The target is the Lysozyme inhibitor LprI N-terminal domain-containing protein from Pseudoalteromonas.

Target sequence: MAVLKQISTQRVFAGGIKDAAHAEHIAKQAEVAENDYELIFDELEIQALRRALYSKESDYLFFDYMAAVTEFGETSSEAVAAKQAWLTQRNAIKATYTKPE

Starting binder, a nanobody numbered sequentially along its chain: EVQLVESGGGLVQTGDSLRLSCAASGSISSDAAMAWFRQAPGKQRELVARVAGDGSAKYADFAKVRFTISRDTAKQTVYLQMSSLRPEDTAVYYCAVYDDGELYWGQGTQVTVSS

The predicted pose of the binder on its target:
Amino acid sequence: MAVLKQISTQRVFAGGIKDAAHAEHIAKQAEVAENDYELIFDELEIQALRRALYSKESDYLFFDYMAAVTEFGETSSEAVAAKQAWLTQRNAIKATYTKPE
Amino acid sequence: EVQLVESGGGLVQTGDSLRLSCAASGSISSDAAMAWFRQAPGKQRELVARVAGDGSAKYADFAKVRFTISRDTAKQTVYLQMSSLRPEDTAVYYCAVYDDGELYWGQGTQVTVSS
């Protein structure tokens, strides 16, 4: 399983890529130029990229959720919203690295 | 294994400033989320501030004006600059790191603010 990383932004924009033909199709749909993406097959490298995105874009939301639970209670509207914000971002990252159907 | 070591706590007077430091031993992501919490006697542990990997920060209401969180990624260290300290800031201050689904806590450092 491979991922597509856009060179100009350094961000993964698609996962579950089977081969170069699949990569080209997905990159075209995403309006990413042929010379602006990199196909990454190494599973350890893919895991490291996923971990880095969790760290950069979702993990700090976990602390916001913890704060809301302590201040307002776990069942409060504030804590529920903070949990959803954290899980929504985490799931979006996870979907980027999963196989397409 | 990641271990967190806080330093910089102590006894100070109302109006003083204090800088807390927390260094992580072991490997953490350069973008790992870092935070300070505090717990006063008889109260629940509460967020003081957290900083994301890109340096963006969020503060509890009591900390927004008087405290500044920052990080030094190369040293794997998070700081809390506390200014205009008040007796109600007296607490044990805990460093926290959330990285790769794991939550790490320091042992805590006591801050005591006398009137």

The structures and the binding effects described here are all computed; they are plausible, but none has been measured.

## A57T/Y98F

Taken alone, the A57T/Y98F variant may well bind the target more tightly than the running best, which at this point is the starting design. Position 98 is in CDR3, where the binder's Y98 packs against D59, F62 and F63 of the target. F98 keeps all three contacts and adds W86. A57, in CDR2, has no steady contact with the target, and neither does T57. The variant also loses a salt bridge between the binder's D100 and the target's R51. A likely reason for the gain is that a ring without a hydroxyl suits this aromatic patch, though the pair was not split. Both mutations are carried forward.

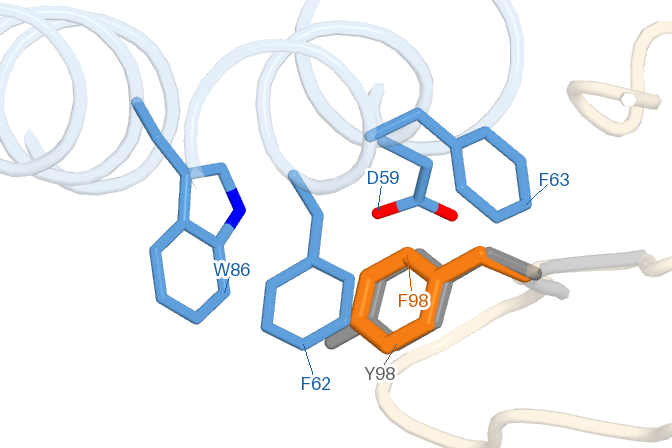
Close-up of Y98F with target residues D59, F62, F63 and W86; the old side chain is gray, the new one orange and the target's residues blue. Throughout, dashed lines are the polar contacts of just the one model drawn; some don't hold up in repeat predictions, and the text doesn't count them.

## A32E/L103F

Predicted affinity class for A32E/L103F: badly compromised. In the running best, A32 in CDR1 makes only slight contact with the target's S55, while L103 in CDR3 packs on F63 and M66. The model cannot place the variant reliably, so there are no new contacts to read. One possibility is that the larger, rigid ring of F103 fits poorly where leucine sat, but E32 brings a new charge and could equally be to blame. Neither mutation is kept.

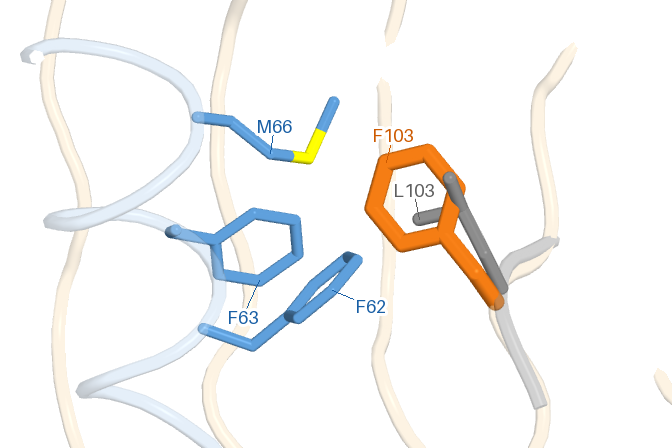
Close-up of L103F near target residues F62, F63 and M66, with the variant laid onto the earlier design's pose.

## D31E/K58G

With D31E/K58G, predicted binding weakens. D31 in CDR1 packs on the target's S55 and K56; E31, one carbon longer and with the same charge, holds on to K56 only. In CDR2, K58 lightly touches D64, and G58 has no side chain with which to do so. Losing a positive charge near the acidic D64 may contribute, but the two mutations cannot be separated. The running best stays as it was.

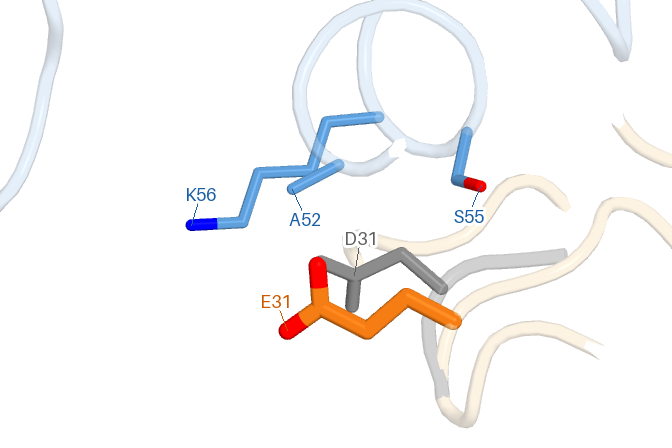
Close-up of D31E with target residues A52, S55 and K56.

## D31I/D100G

The model suggests that D31I/D100G leaves affinity for the target higher than before. I31 packs on S55 and K56, just as D31 did. In CDR3, D100 packs on the target's R51, forms a salt bridge with R90 and makes a backbone H-bond to D59. G100 gives up the side-chain contacts, but its backbone now bonds to both S55 and D59. Elsewhere, the framework residues E46 and L47 gain contacts with T70, and L47 also reaches M66, while D99 loses a salt bridge with R51. The new backbone and framework contacts may outweigh the lost charge pairs. Both mutations are carried forward.

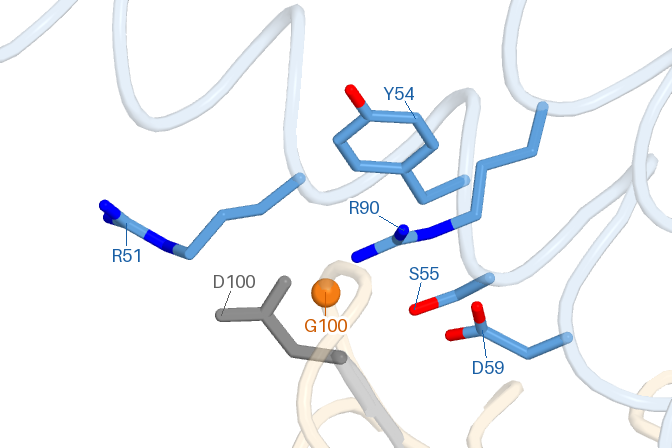
Close-up of D100G with target residues R51, Y54, S55, D59 and R90.

## S29R/R50Y

Taken alone, the S29R/R50Y variant may well bind the target less tightly than the running best. R29, in CDR1, packs on the target's R51 and A52, where S29 only grazed S55. In CDR2, R50 packs on F63 and forms a salt bridge with D64; Y50 packs on Y60, F63 and D64 and replaces the salt bridge with an H-bond. The contacts of E46 and L47 with T70 and M66 disappear. Setting a positive R29 against the target's own R51 is a plausible cost, since like charges repel. Neither mutation is kept.

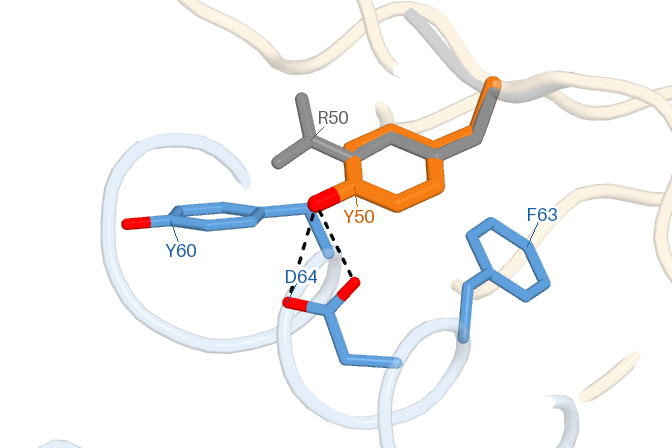
Close-up of R50Y with target residues Y60, F63 and D64, the old binder laid onto the new pose.

## R50K/D99T

Predicted affinity class for R50K/D99T: badly compromised. R50 packs on the target's F63 and pairs with D64, while D99 in CDR3 makes an H-bond to S55 and a backbone H-bond to D59. The variant has no trustworthy pose, so the fate of these contacts is unknown. K50 keeps the positive charge, so charge alone does not seem to secure this position, although D99T may be the more harmful change. The running best is unchanged.

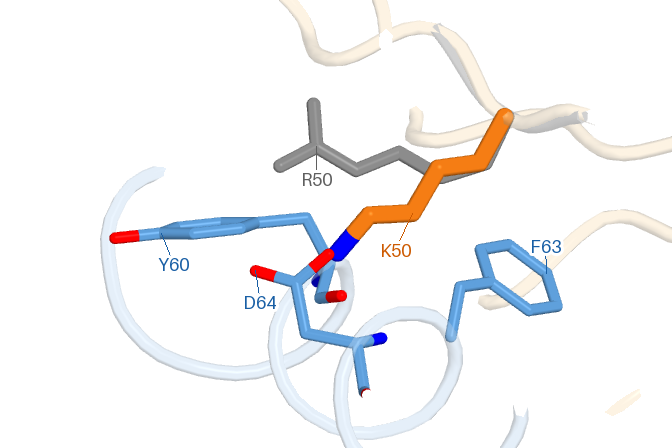
Close-up of R50K near target residues Y60, F63 and D64, with the variant laid onto the earlier design's pose.

## M34H/G100Q

With M34H/G100Q, predicted binding weakens sharply. At position 34 in CDR1, both methionine and histidine make only marginal contact with the target's F63. Q100 gains packing on R51 and Y54 and keeps the backbone H-bond to D59, but loses the one to S55. The framework contacts to T70 and M66 from E46 and L47 go too. A side chain at position 100 may disturb the close backbone approach that glycine allows, though M34H shares the blame. Neither mutation is kept.

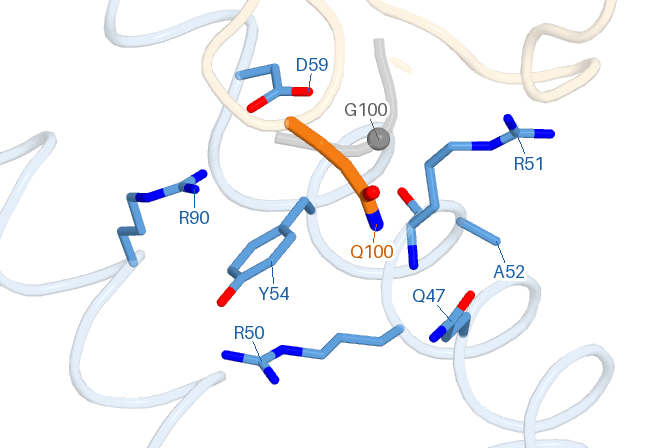
Close-up of G100Q with target residues Q47, R50, R51, A52, Y54, D59 and R90.

## A96L/G100R

The model suggests that A96L/G100R leaves affinity for the target much lower than before. A96, in CDR3, packs on the target's F63; L96 does the same and adds M66. R100 packs on R51 but brings a second positive charge next to it, and both backbone H-bonds from position 100, to S55 and D59, are lost. The repulsion between the two arginines is a likely part of the penalty, with the share due to A96L unknown. The running best stays in place.

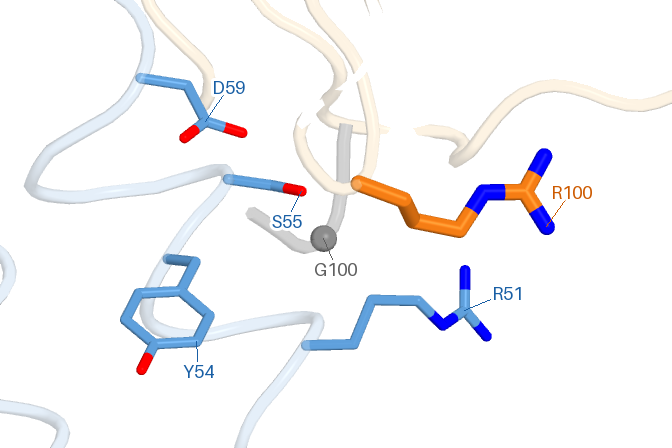
Close-up of G100R with target residues R51, Y54, S55 and D59.

## I31V/A35P

Taken alone, the I31V/A35P variant may well bind the target less tightly than the running best. V31 keeps the contact with the target's K56 but loses S55, as might be expected of a shorter side chain. A35, in CDR1, packs on F63, and so does P35. K58 gains a salt bridge with D64, while E46 and L47 lose their contacts with T70 and M66. The pair does not show which mutation matters more, and neither is kept.

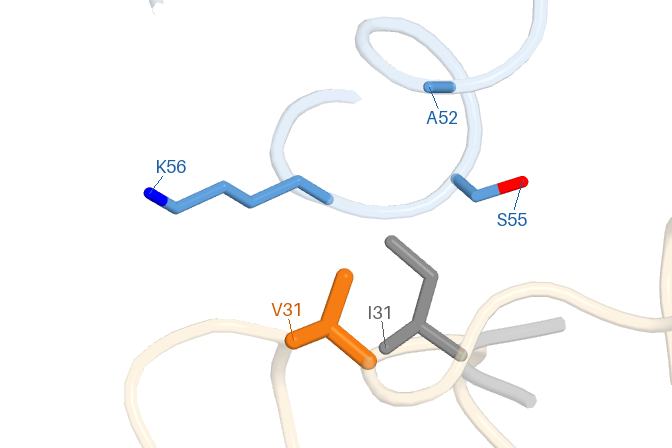
Close-up of I31V with target residues A52, S55 and K56.

## A96L/G100Q

Predicted affinity class for A96L/G100Q: badly compromised. L96 again packs on the target's F63 and M66. Q100 packs on R51, and the backbone H-bonds from G100 to S55 and D59 are both gone. I31 trades K56 for A52, and the framework contacts of E46 with T70 and L47 with M66 are lost. Q100 carries no charge, so repulsion from R51 cannot be the only problem with filling position 100. Neither mutation is kept.

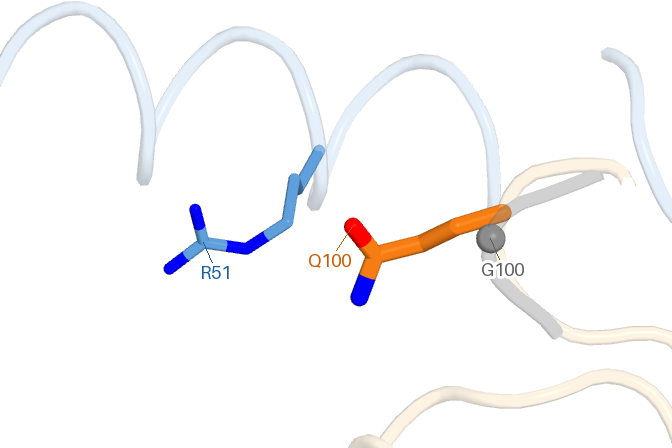
Close-up of G100Q with target residue R51, the old binder laid onto the new pose.

## R50L/F98Y

With R50L/F98Y, predicted binding weakens sharply. R50 packs on the target's F63 and pairs with D64; F98 packs on D59, F62, F63 and W86. No dependable pose exists for the variant, so its contacts cannot be compared. L50 cannot form the salt bridge with D64, which may matter. Y98 is the starting design's own residue and gave a readable pose there, which casts some suspicion on R50L without proving it. The running best is unchanged.

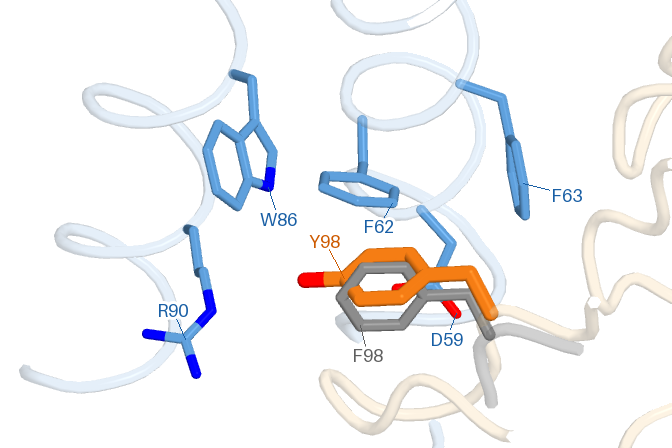
Close-up of F98Y with target residues D59, F62, F63, W86 and R90.

## M34L/V97Q

The model suggests that M34L/V97Q leaves affinity for the target lower than before. Both positions lie at the edge of the contact, 34 in CDR1 and 97 in CDR3, and old and new residues alike only brush the target's F63. The differences are elsewhere: A33 gains D59, R50 gains Y60 and L103 gains M66, while I31 loses K56, E46 loses T70 and L47 loses M66. These mixed changes don't explain the result. Neither mutation is kept.

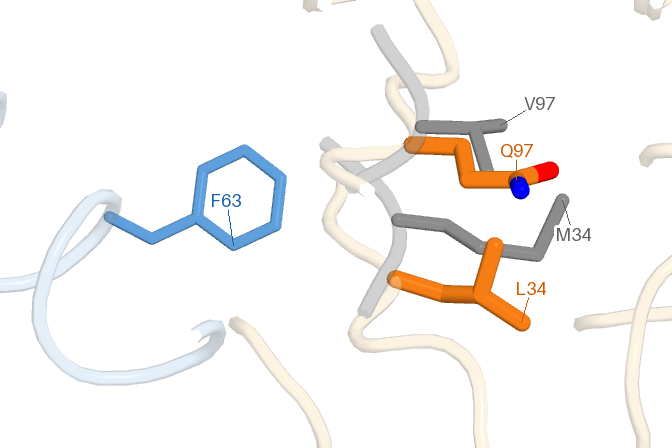
Close-up of M34L and V97Q with target residue F63.

## A33L/L103F

Taken alone, the A33L/L103F variant may well bind the target far less tightly than the running best. A33, in CDR1, packs on the target's Y60 and F63, and L103 packs on F62 and F63. The model gives no reliable placement for the variant. Both mutations add bulk at positions already against the target, so crowding is a reasonable guess. Neither is kept.

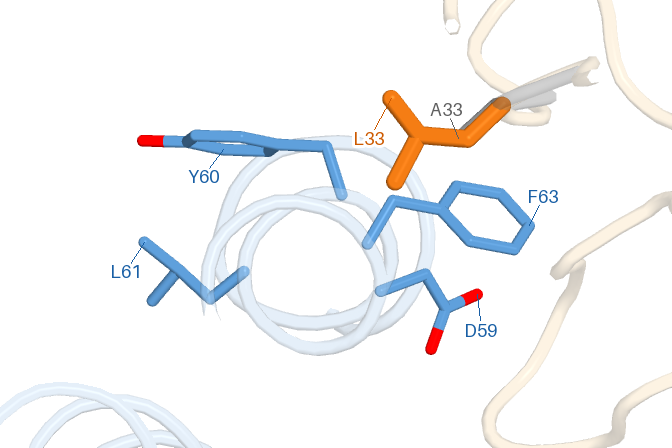
Close-up of A33L near target residues D59, Y60, L61 and F63, with the variant laid onto the earlier design's pose.

## A33L/R50W

Predicted affinity class for A33L/R50W: compromised. This time the pose can be read. L33 packs on the target's D59, Y60 and F63, one residue more than A33. W50 packs on Y60 and F63 but gives up R50's salt bridge with D64, which K58 takes over. Meanwhile A52 loses Y60, A96 loses F63 and K58 loses A67. The two larger side chains may be displacing their smaller neighbors. The running best stays as it was.

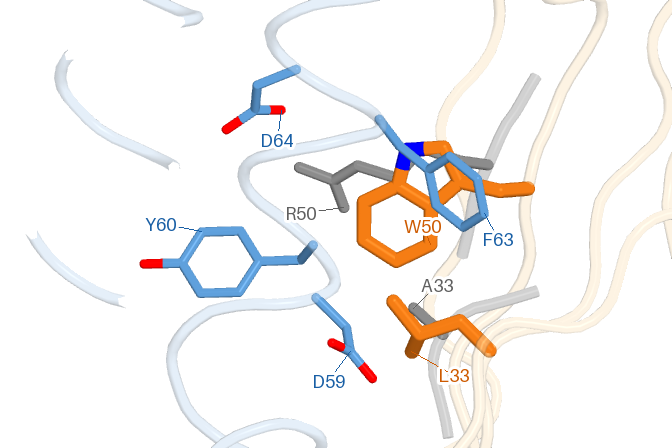
Close-up of A33L and R50W with target residues D59, Y60, F63 and D64.

## R50F/A96S

With R50F/A96S, predicted binding improves. F50 packs on the target's F63 and D64. R50's salt bridge with D64 is lost, but K58 now forms one. S96 packs on F63 as A96 did. An aromatic ring against F63, with K58 left to answer D64, is an attractive explanation but an incomplete one: Y50 and W50 showed the same features in variants predicted to be weaker, each alongside another mutation. Both mutations are carried forward.

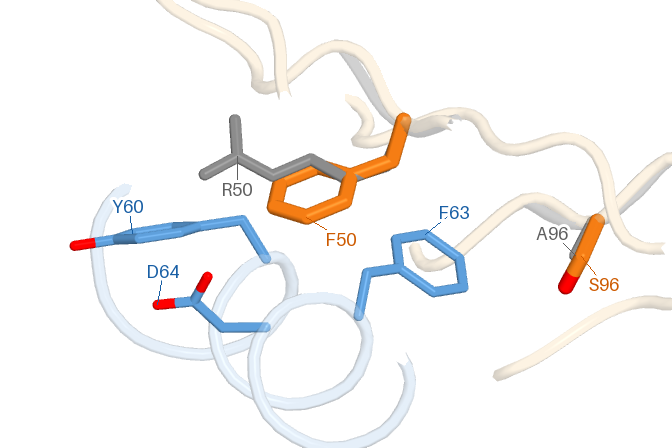
Close-up of R50F and A96S with target residues Y60, F63 and D64.

## F50S/G100Y

The model suggests that F50S/G100Y leaves affinity for the target much lower than before. F50 packs on the target's F63 and D64, and G100 makes backbone H-bonds to S55 and D59. The variant cannot be placed with confidence. S50 is too small and polar to replace the ring's packing, and Y100 puts a large side chain where glycine sat; either could be responsible. Neither mutation is kept.

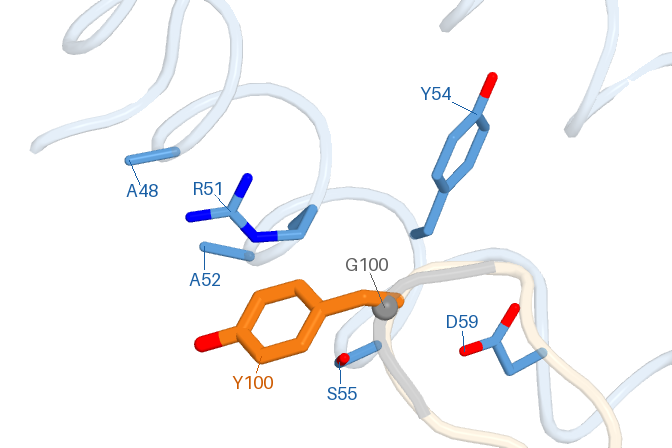
Close-up of G100Y near target residues A48, R51, A52, Y54, S55 and D59, with the variant laid onto the earlier design's pose.

## A35V/L103M

Taken alone, the A35V/L103M variant may well bind the target far less tightly than the running best. A35 packs on the target's F63, but V35 has no steady contact. L103 packs on F62 and F63, and M103 keeps only F62. The whole pose shifts: I31 loses K56, A33 loses Y60 and F37 loses F63, while E102 gains a salt bridge with R90. Weaker packing around F63 fits the predicted drop, but the shift hides which mutation starts it. Neither is kept.

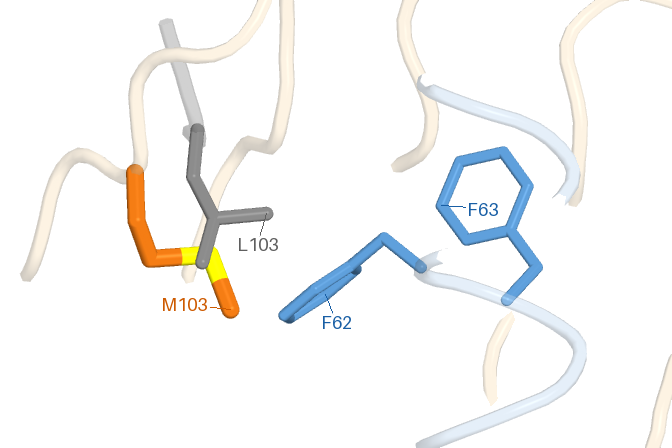
Close-up of L103M with target residues F62 and F63.

## The final design

The overall best is the R50F/A96S variant. It differs from the start by D31I, R50F, A57T, A96S, Y98F and D100G, and is predicted to bind far more tightly. The model is moderately confident in its interface.

Final sequence: EVQLVESGGGLVQTGDSLRLSCAASGSISSIAAMAWFRQAPGKQRELVAFVAGDGSTKYADFAKVRFTISRDTAKQTVYLQMSSLRPEDTAVYYCSVFDGGELYWGQGTQVTVSS

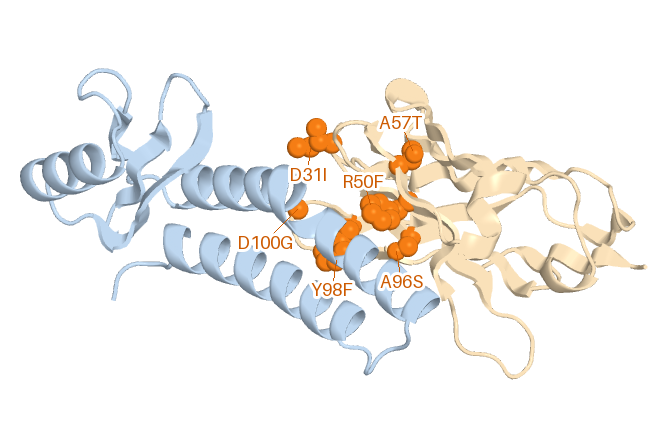
The whole final complex, with the target pale blue, the binder pale orange and the side chains that differ from the start shown as orange spheres.

## What this target wants from a binder

The center of the site is greasy and aromatic, built around the target's F62 and F63, with Y60, M66 and W86 nearby. The predictions favor F98 and F50 here, alongside L103 and the framework residues F37 and L47. At position 50, variants with K, L, Y, W or S all fared worse, so neither charge nor an aromatic ring is enough by itself. At 103, F and M both appeared only in much weaker variants.

Small residues suit the tight places. The predictions favor A33 and A35, and alanine or serine at 96; L96 was tried only alongside changes to G100.

Around the rim, polar and backbone contacts take over. G100 bonds to S55 and D59 through its backbone, and Q, R and Y there all came with large predicted losses. D99 bonds to S55 and is best left alone, K58 can pair with D64, and I31 covers S55 and K56.

The things to avoid are bulk at 33, any side chain in place of G100, and added positive charge near R51. Every variant here changed two residues at once, so these are leanings for each position, not isolated effects.